# Shaping a nanobody to a TusA family sulfurtransferase

The target was a small TusA family sulfurtransferase protein from Natrialbaceae, and the binder was a nanobody (VHH) of 119 residues.

Target sequence: MTDARNPDVTIDSRDASCPGPLIDLIGKVKGLDAGTVVELQPTERNSTTDVPEWLEEAGYDLVDIEERNEYWSIYLEVN

Starting nanobody: QVQLVESGGGLVQAGGSLRLSCAASGSFSEFLGMGWYRQAPGKQRELVAAIISEVFIIYADSVKGRFTISRDNAKNTVYLQMNSLKPGDTAVYYCNLSALEGDEIVEYWGQGTQVTVSS

The two are predicted to dock like this:
Amino acid sequence: MTDARNPDVTIDSRDASCPGPLIDLIGKVKGLDAGTVVELQPTERNSTTDVPEWLEEAGYDLVDIEERNEYWSIYLEVN
Amino acid sequence: QVQLVESGGGLVQAGGSLRLSCAASGSFSEFLGMGWYRQAPGKQRELVAAIISEVFIIYADSVKGRFTISRDNAKNTVYLQMNSLKPGDTAVYYCNLSALEGDEIVEYWGQGTQVTVSS
């Protein structure tokens, strides 16, 4: 059973400030197979705007964004 | 193995303009991003503007409409055109370059250039 909130890879960017989380994501997805679900964990609200915008330009699929206690979980699928 | 050299800082009156340059020398594998950060006394370093990948540009809200980032890929140089400067823009401005080297992200930082905006 595949669930969008059960990611194959988690990228912890909670210590990074913008645009660090996006840089982390871009660097990591280059080595991932199509169909991989990635969770990115930024702490700044700007990432919840910048990351989806980049995903659309790059052609990746945004799956979901969840607000957590002290960070966000952004889920995407590598195509 | 990458060195970043900032230039173009200085003292300017409010409402004025400055253009910062950041030249990257040396070699790096895969470009991820390049941009400008600033730090005022007693404050944390903050993003000003960045070019991500090759064309995706991010600006801090406080500088949108006033600052423009651009890149000359042939010279590995990024520029920050700063217009309508305000005293609140006073800070040391740092250039940053991120590259993918193997499976690791490597960051390079310049030494910074002072921008002072007087009222």

Residues are numbered sequentially along each chain, without an antibody numbering scheme. The site on the target comprised a loop bearing C18 and P19, a helical stretch from L22 to K30, and another from D50 to A58. The starting nanobody met the loop with framework residues, the first helix with all three CDRs, and the second helix with CDR2.

All structures and outcomes here were computed, so every gain or loss reflects a prediction and no measured affinity. Each step was made on the best design so far, called the reference, which was initially the starting nanobody.

Step 1. I105→T, in CDR3, left predicted affinity about the same. The isoleucine had rested against target I23 and D24, whereas the smaller, more polar threonine only grazed them. Close packing here seemed to contribute little, and the reference stood.

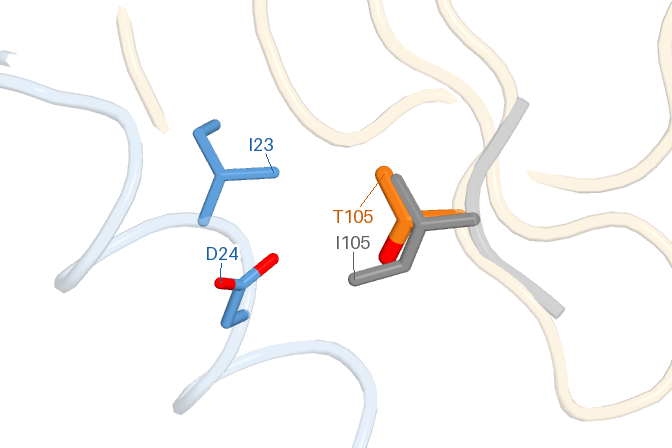
Binder I105→T beside target I23 and D24, with the old side chain gray, the new one orange and target residues blue. In every panel, a dashed line is a polar contact in that particular model; the text goes by what most predictions agree on, which may be fewer bonds.

Step 2. With F56→D + I105→V, computed binding went down, and neither change was kept. In CDR2, F56 had lain across target L22, E53, W54 and E57; aspartate made no lasting contact. V105 loosened its hold much as threonine had. Suspicion therefore fell on position 56, where a broad ring had given way to a short acid facing an acidic helix.

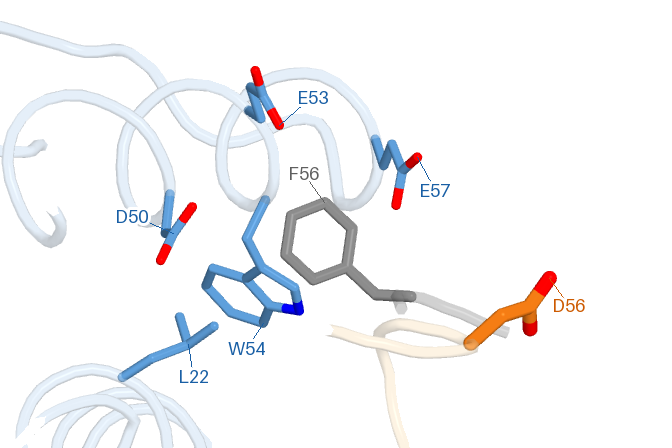
Binder F56→D with target L22, D50, E53, W54 and E57.

Step 3. F28→Y, in CDR1, scored level with the reference and was not adopted. Neither ring made steady contact with the target, so the added hydroxyl had no evident partner there.

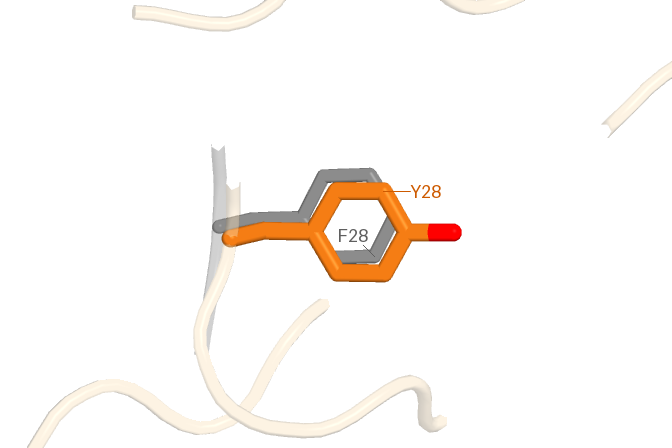
Binder F28→Y, with no target residue near enough to draw.

Step 4. E30→N + S53→T + I58→N + L100→Y brought a large predicted loss and was discarded. No reliable pose emerged. In the reference, binder E30 formed a salt bridge with target K30, S53 hydrogen-bonded to target W54, I58 leaned on target D50, and L100 covered target G27. Contacts in all three CDRs had been altered together, so no single cause could be assigned.

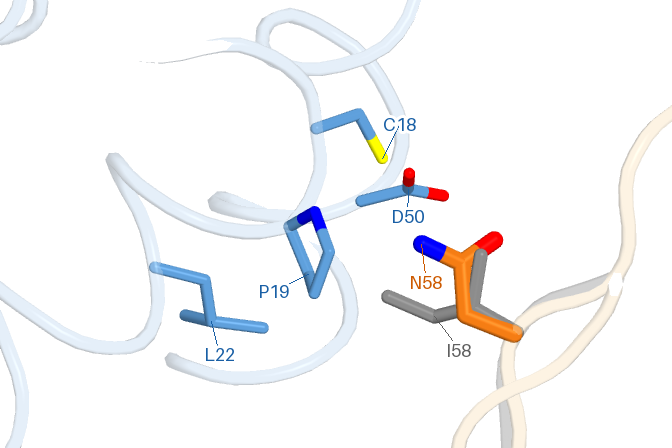
Binder I58→N, overlaid on the earlier pose, with target C18, P19, L22 and D50.

Step 5. Predicted affinity rose with A50→I + S53→D, both in CDR2, and this variant became the reference. Isoleucine reached target P19, which alanine had hardly touched. Aspartate preserved the hydrogen bond to target W54 and added a salt bridge to target K30. Binder L32 also reached that lysine, although I52, S98 and I105 each gave up a contact. Both nonpolar filling and charge pairing plausibly helped, but their shares were not separated.

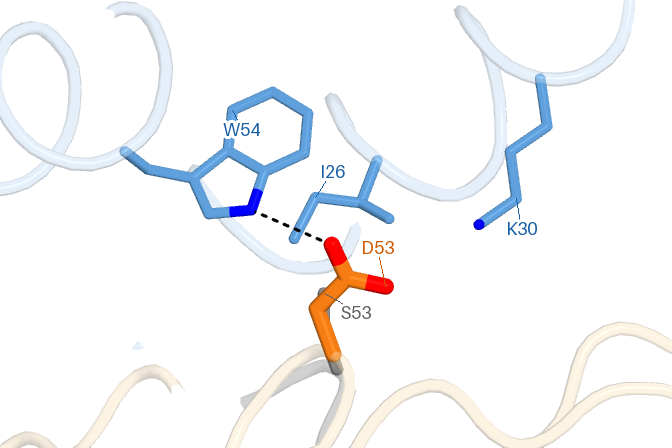
Binder S53→D with target I26, K30 and W54.

Step 6. E30→W, in CDR1, made no appreciable difference to computed binding and was left behind. Tryptophan still lay against target K30 but could not form a salt bridge. That bridge appeared dispensable, perhaps because binder D53 now paired with the same lysine.

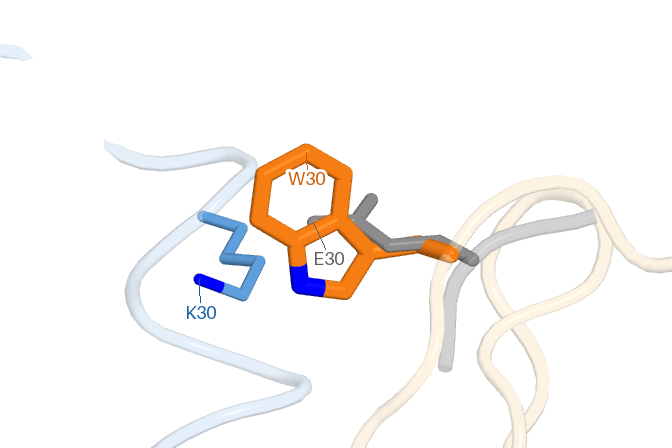
Binder E30→W beside target K30.

Step 7. L32→Y + F56→H + L100→N + I105→G scored far below the reference, which stayed in place. Histidine hydrogen-bonded to target E57 but lost the phenylalanine's contacts with target L22, D50 and W54. In CDR3, N100 and G105 merely brushed target G27. In CDR1, Y32 touched target I26 in place of K30, and binder E30 also let go of the lysine. One new hydrogen bond apparently could not repay so much lost packing.

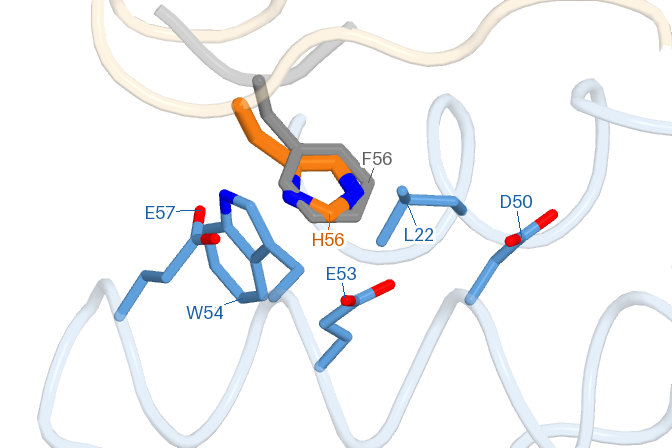
Binder F56→H with target L22, D50, E53, W54 and E57.

Step 8. Computed binding dropped sharply with L32→Q + I105→Y, and the pair was rejected. Leucine had covered target I23, G27 and K30, while glutamine only skimmed that helix, and binder E30 lost its packing against the lysine. Y105 retained contact with target I23. The likelier problem was a polar amide over a largely nonpolar patch, though the tyrosine could not be cleared.

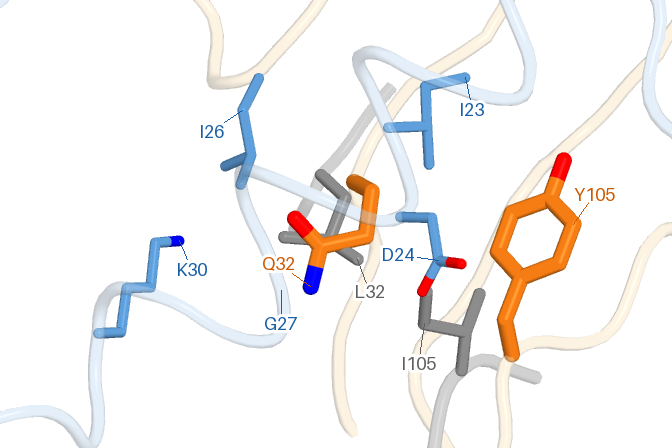
Binder L32→Q + I105→Y with target I23, D24, I26, G27 and K30.

Step 9. D53→N + F56→V + I58→L + S98→N gave a predicted loss, leaving the reference unchanged. Uncharged N53 made neither the salt bridge to target K30 nor the hydrogen bond to W54. Valine kept only target W54 from the ring's broad footprint, and binder L32 and Y37 each lost a contact. L58 still met target D50, while N98 gained target I23 and V55 gained target E57. The losses at binder positions 53 and 56 probably outweighed these additions.

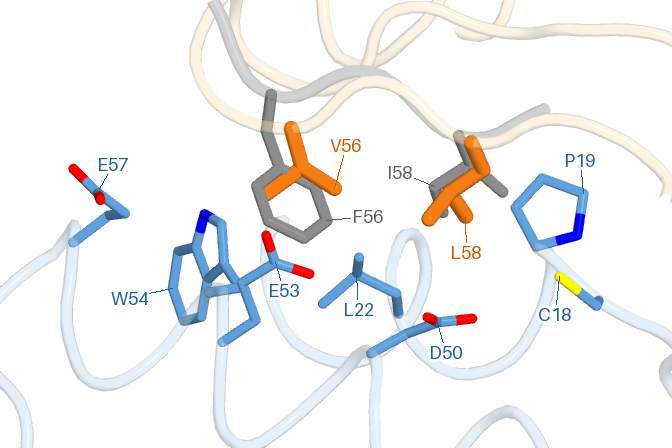
Binder F56→V + I58→L with target C18, P19, L22, D50, E53, W54 and E57.

Step 10. Predicted affinity fell steeply with L32→P + I50→L + D53→N + F56→W, so none was retained. The complex could not be modelled with confidence. Proline may have distorted CDR1, asparagine removed the charge facing target K30, and the other changes reshaped side chains that had fitted against target P19 and the second helix. Any of these could have contributed.

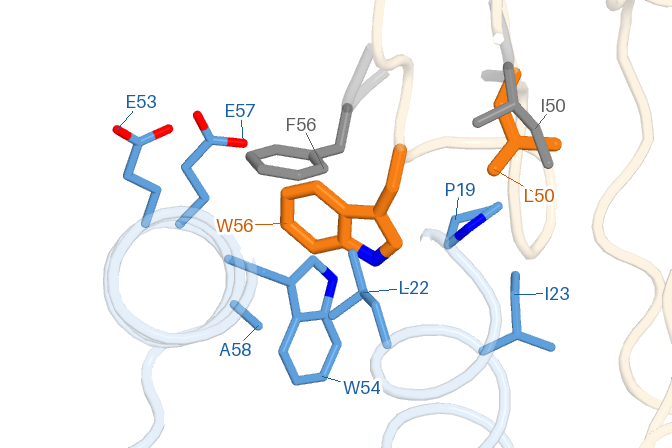
Binder F56→W + I50→L with target P19, L22, I23, E53, W54, E57 and A58.

Step 11. L32→N + L100→K scored below the reference and was set aside. K100 exchanged contact with target G27 for a salt bridge to target D24, and binder Y37 traded packing against target P19 for a hydrogen bond to the C18 backbone. However, N32 lost all steady contact, and binder E30 separated from target K30. As in step 8, an amide seemed a poor substitute for leucine, even with new polar bonds elsewhere.

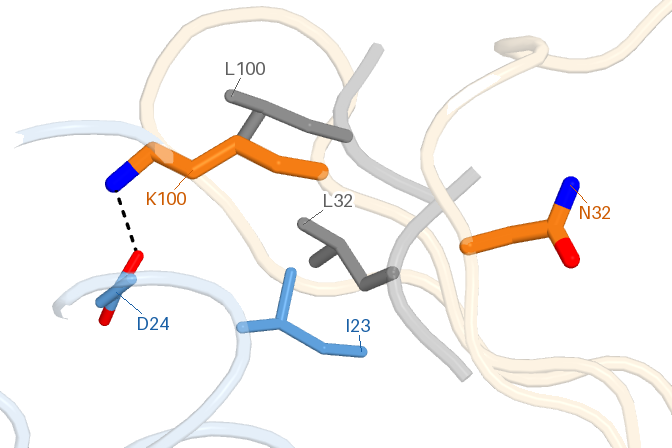
Binder L32→N + L100→K with target I23 and D24, the old binder overlaid on the new pose.

Step 12. Computed binding held steady with S98→I, in CDR3, and serine was retained. Isoleucine pressed against target I23, which serine had only grazed, and binder D53 settled closer to target W54. Meanwhile binder L32 lost target G27 and Y37 lost target P19. The extra bulk appeared to redistribute the packing without improving it.

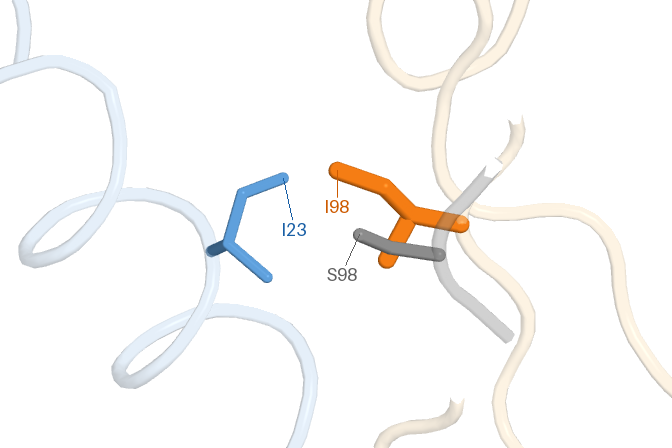
Binder S98→I beside target I23.

Step 13. I52→L, in CDR2, produced a predicted gain and became the new reference. Leucine kept the contacts with target L22 and I23 and extended to I26, while neighboring binder D53 came to rest against target I26 and W54. The two isomers differ in where they branch, so this isolated change suggested that leucine's shape fitted the hydrophobic patch better.

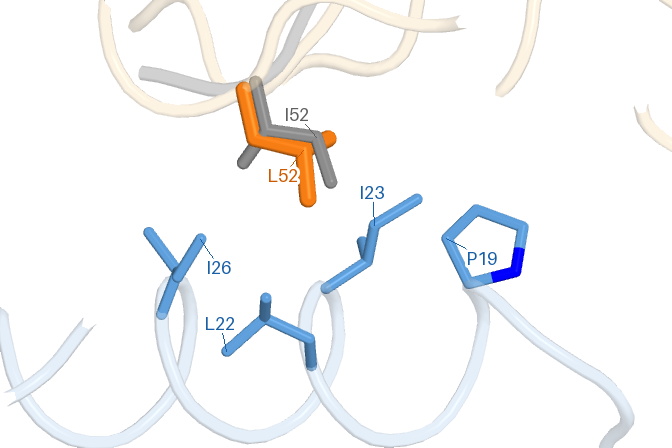
Binder I52→L with target P19, L22, I23 and I26.

Step 14. With E30→D + I50→A + L52→V + D53→G, predicted affinity fell, and the reference was kept. Every side chain had become shorter. Binder D30 scarcely reached target K30, A50 withdrew from target P19, and V52 touched that proline but lost target I26. Glycine erased the polar bonds at binder position 53, leaving target K30 with neither salt bridge. The result was consistent with undoing the improvements of steps 5 and 13.

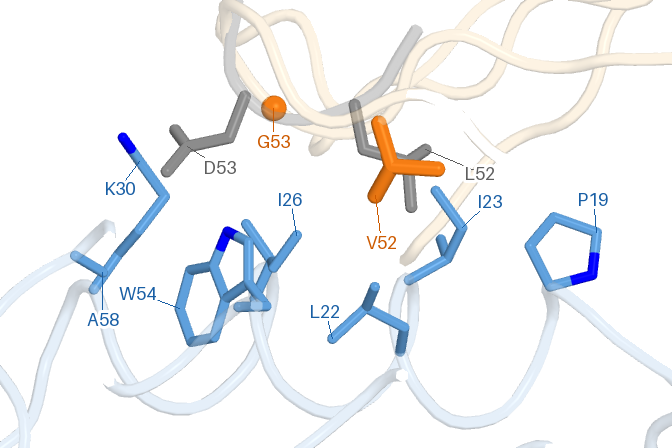
Binder L52→V + D53→G with target P19, L22, I23, I26, K30, W54 and A58.

Step 15. I50→P + L52→F + L100→P + I105→T caused a large predicted loss and was dropped. The binder shifted on the target. F52 touched target P19, L22, I23 and I26, and T105 still met I23, but neither proline held a contact. Binder E30 also parted from target K30, and framework L47 from target P19. Backbone constraints from the prolines or crowding by the ring might have displaced the nanobody.

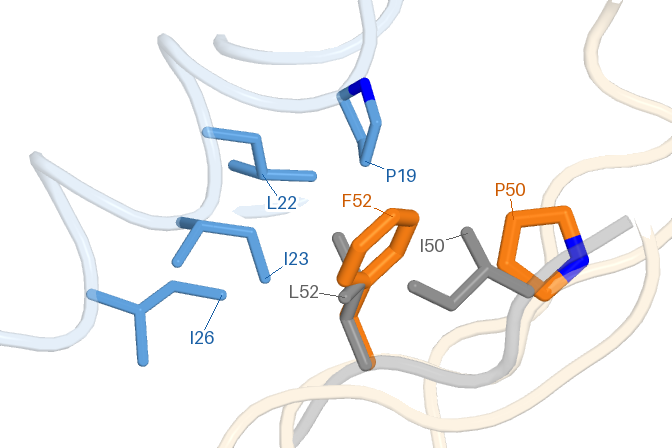
Binder L52→F + I50→P with target P19, L22, I23 and I26.

Step 16. L32→V + L52→K scored far below the reference and went no further. No dependable pose was found. Together the two leucines had covered target L22, I23, I26, G27 and K30. Lysine would bring a charge into the nonpolar center of that surface, and valine would have less reach, either of which could explain the result.

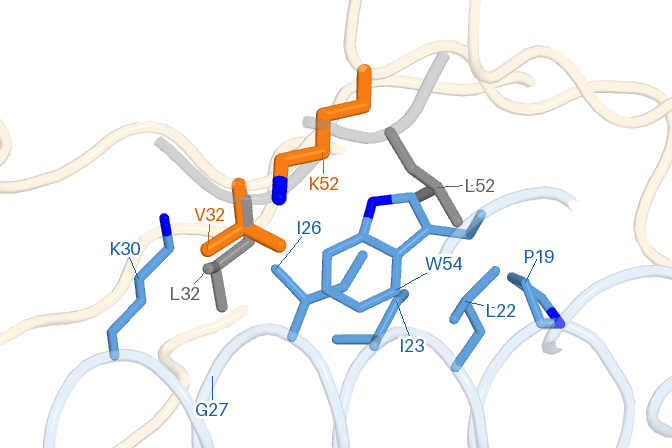
Binder L52→K + L32→V, overlaid on the earlier pose, with target P19, L22, I23, I26, G27, K30 and W54.

Step 17. E30→L left computed binding essentially unchanged, so the reference remained. Like tryptophan in step 6, leucine gave up the salt bridge but stayed against target K30. A lysine's hydrocarbon stem offers a nonpolar surface, and covering it may have been an adequate substitute.

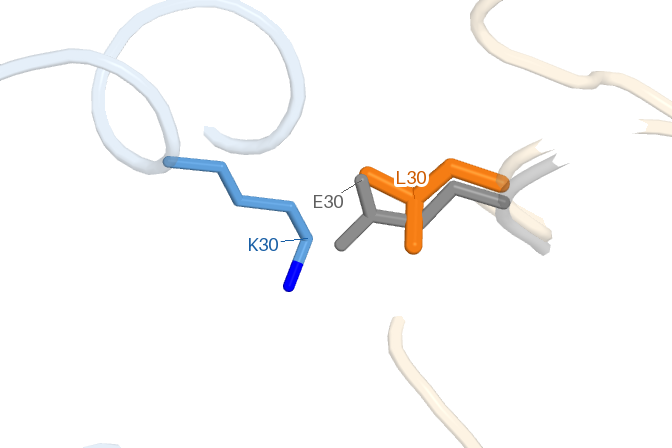
Binder E30→L beside target K30.

Step 18. Computed binding went far down with D53→Y + F56→Y + L100→Y + I105→A, and the variant was abandoned. Its placement on the target was uncertain, so no new contacts could be read. Tyrosine removed the charge that paired with target K30 and added bulk over target G27, while alanine shortened the side chain facing target I23 and D24. The effect of the hydroxyl at binder position 56 could not be separated from these.

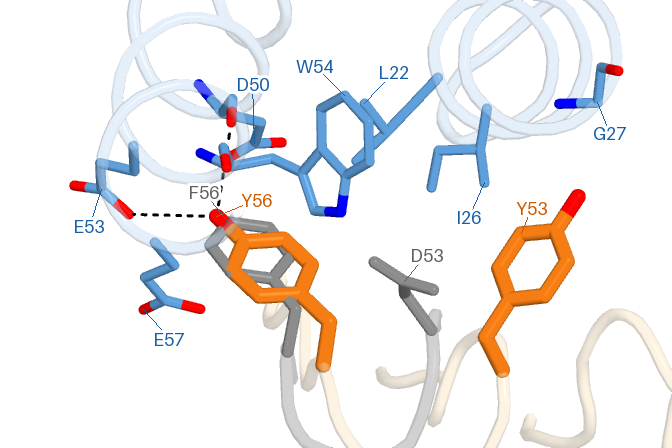
Binder F56→Y + D53→Y with target L22, I26, G27, D50, E53, W54 and E57.

Step 19. E30→L + V55→S + D103→G + E104→G raised predicted affinity and became the reference. In CDR2, serine hydrogen-bonded to target E57, which valine had only brushed. Binder L30 lay against target K30, though L32 lost that contact. Positions 103 and 104 in CDR3 made no steady contact before or after, but removing their charges may have eased repulsion from this acidic target. Since E30→L alone had been neutral, the gain probably involved the other changes, which were never tried separately.

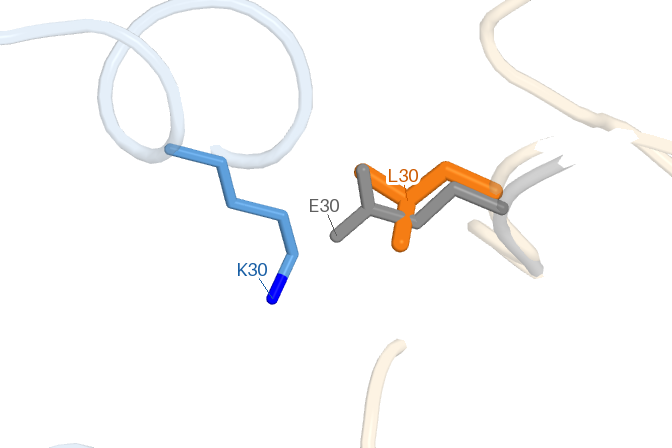
Binder E30→L against target K30.

The design from step 19 was the best overall. It combined E30→L + A50→I + I52→L + S53→D + V55→S + D103→G + E104→G, scored far above the starting nanobody, and had a confidently predicted interface.

Final nanobody: QVQLVESGGGLVQAGGSLRLSCAASGSFSLFLGMGWYRQAPGKQRELVAIILDESFIIYADSVKGRFTISRDNAKNTVYLQMNSLKPGDTAVYYCNLSALEGGGIVEYWGQGTQVTVSS

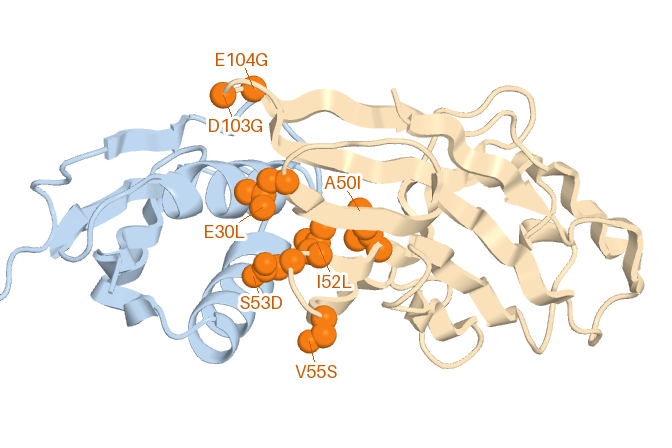
The whole final complex, with the target pale blue, the binder pale orange and side chains differing from the start as orange spheres.

For this target, the predictions favored a nonpolar center with well-placed polar partners at its edge. CDR2 carried most of the interface: I50 against target P19, L52 against target L22, I23 and I26, and the F56 ring across target L22 and the second helix. Binder D53 supplied an acid for target K30 and a hydrogen bond to W54, and S55 offered a hydroxyl to target E57. Around them, binder L32 and L100 covered the first helix near target G27, while L47 and I58 lay by the target loop.

Binder positions 28, 30, 98 and 105 tolerated the single changes tried. The predictions argued against polar or charged replacements for the leucines at 32 and 52, loss of the acid at 53, replacement of F56, and prolines at contact positions. Those warnings came from combined changes, so they are less certain than the isolated preference for leucine over isoleucine at 52.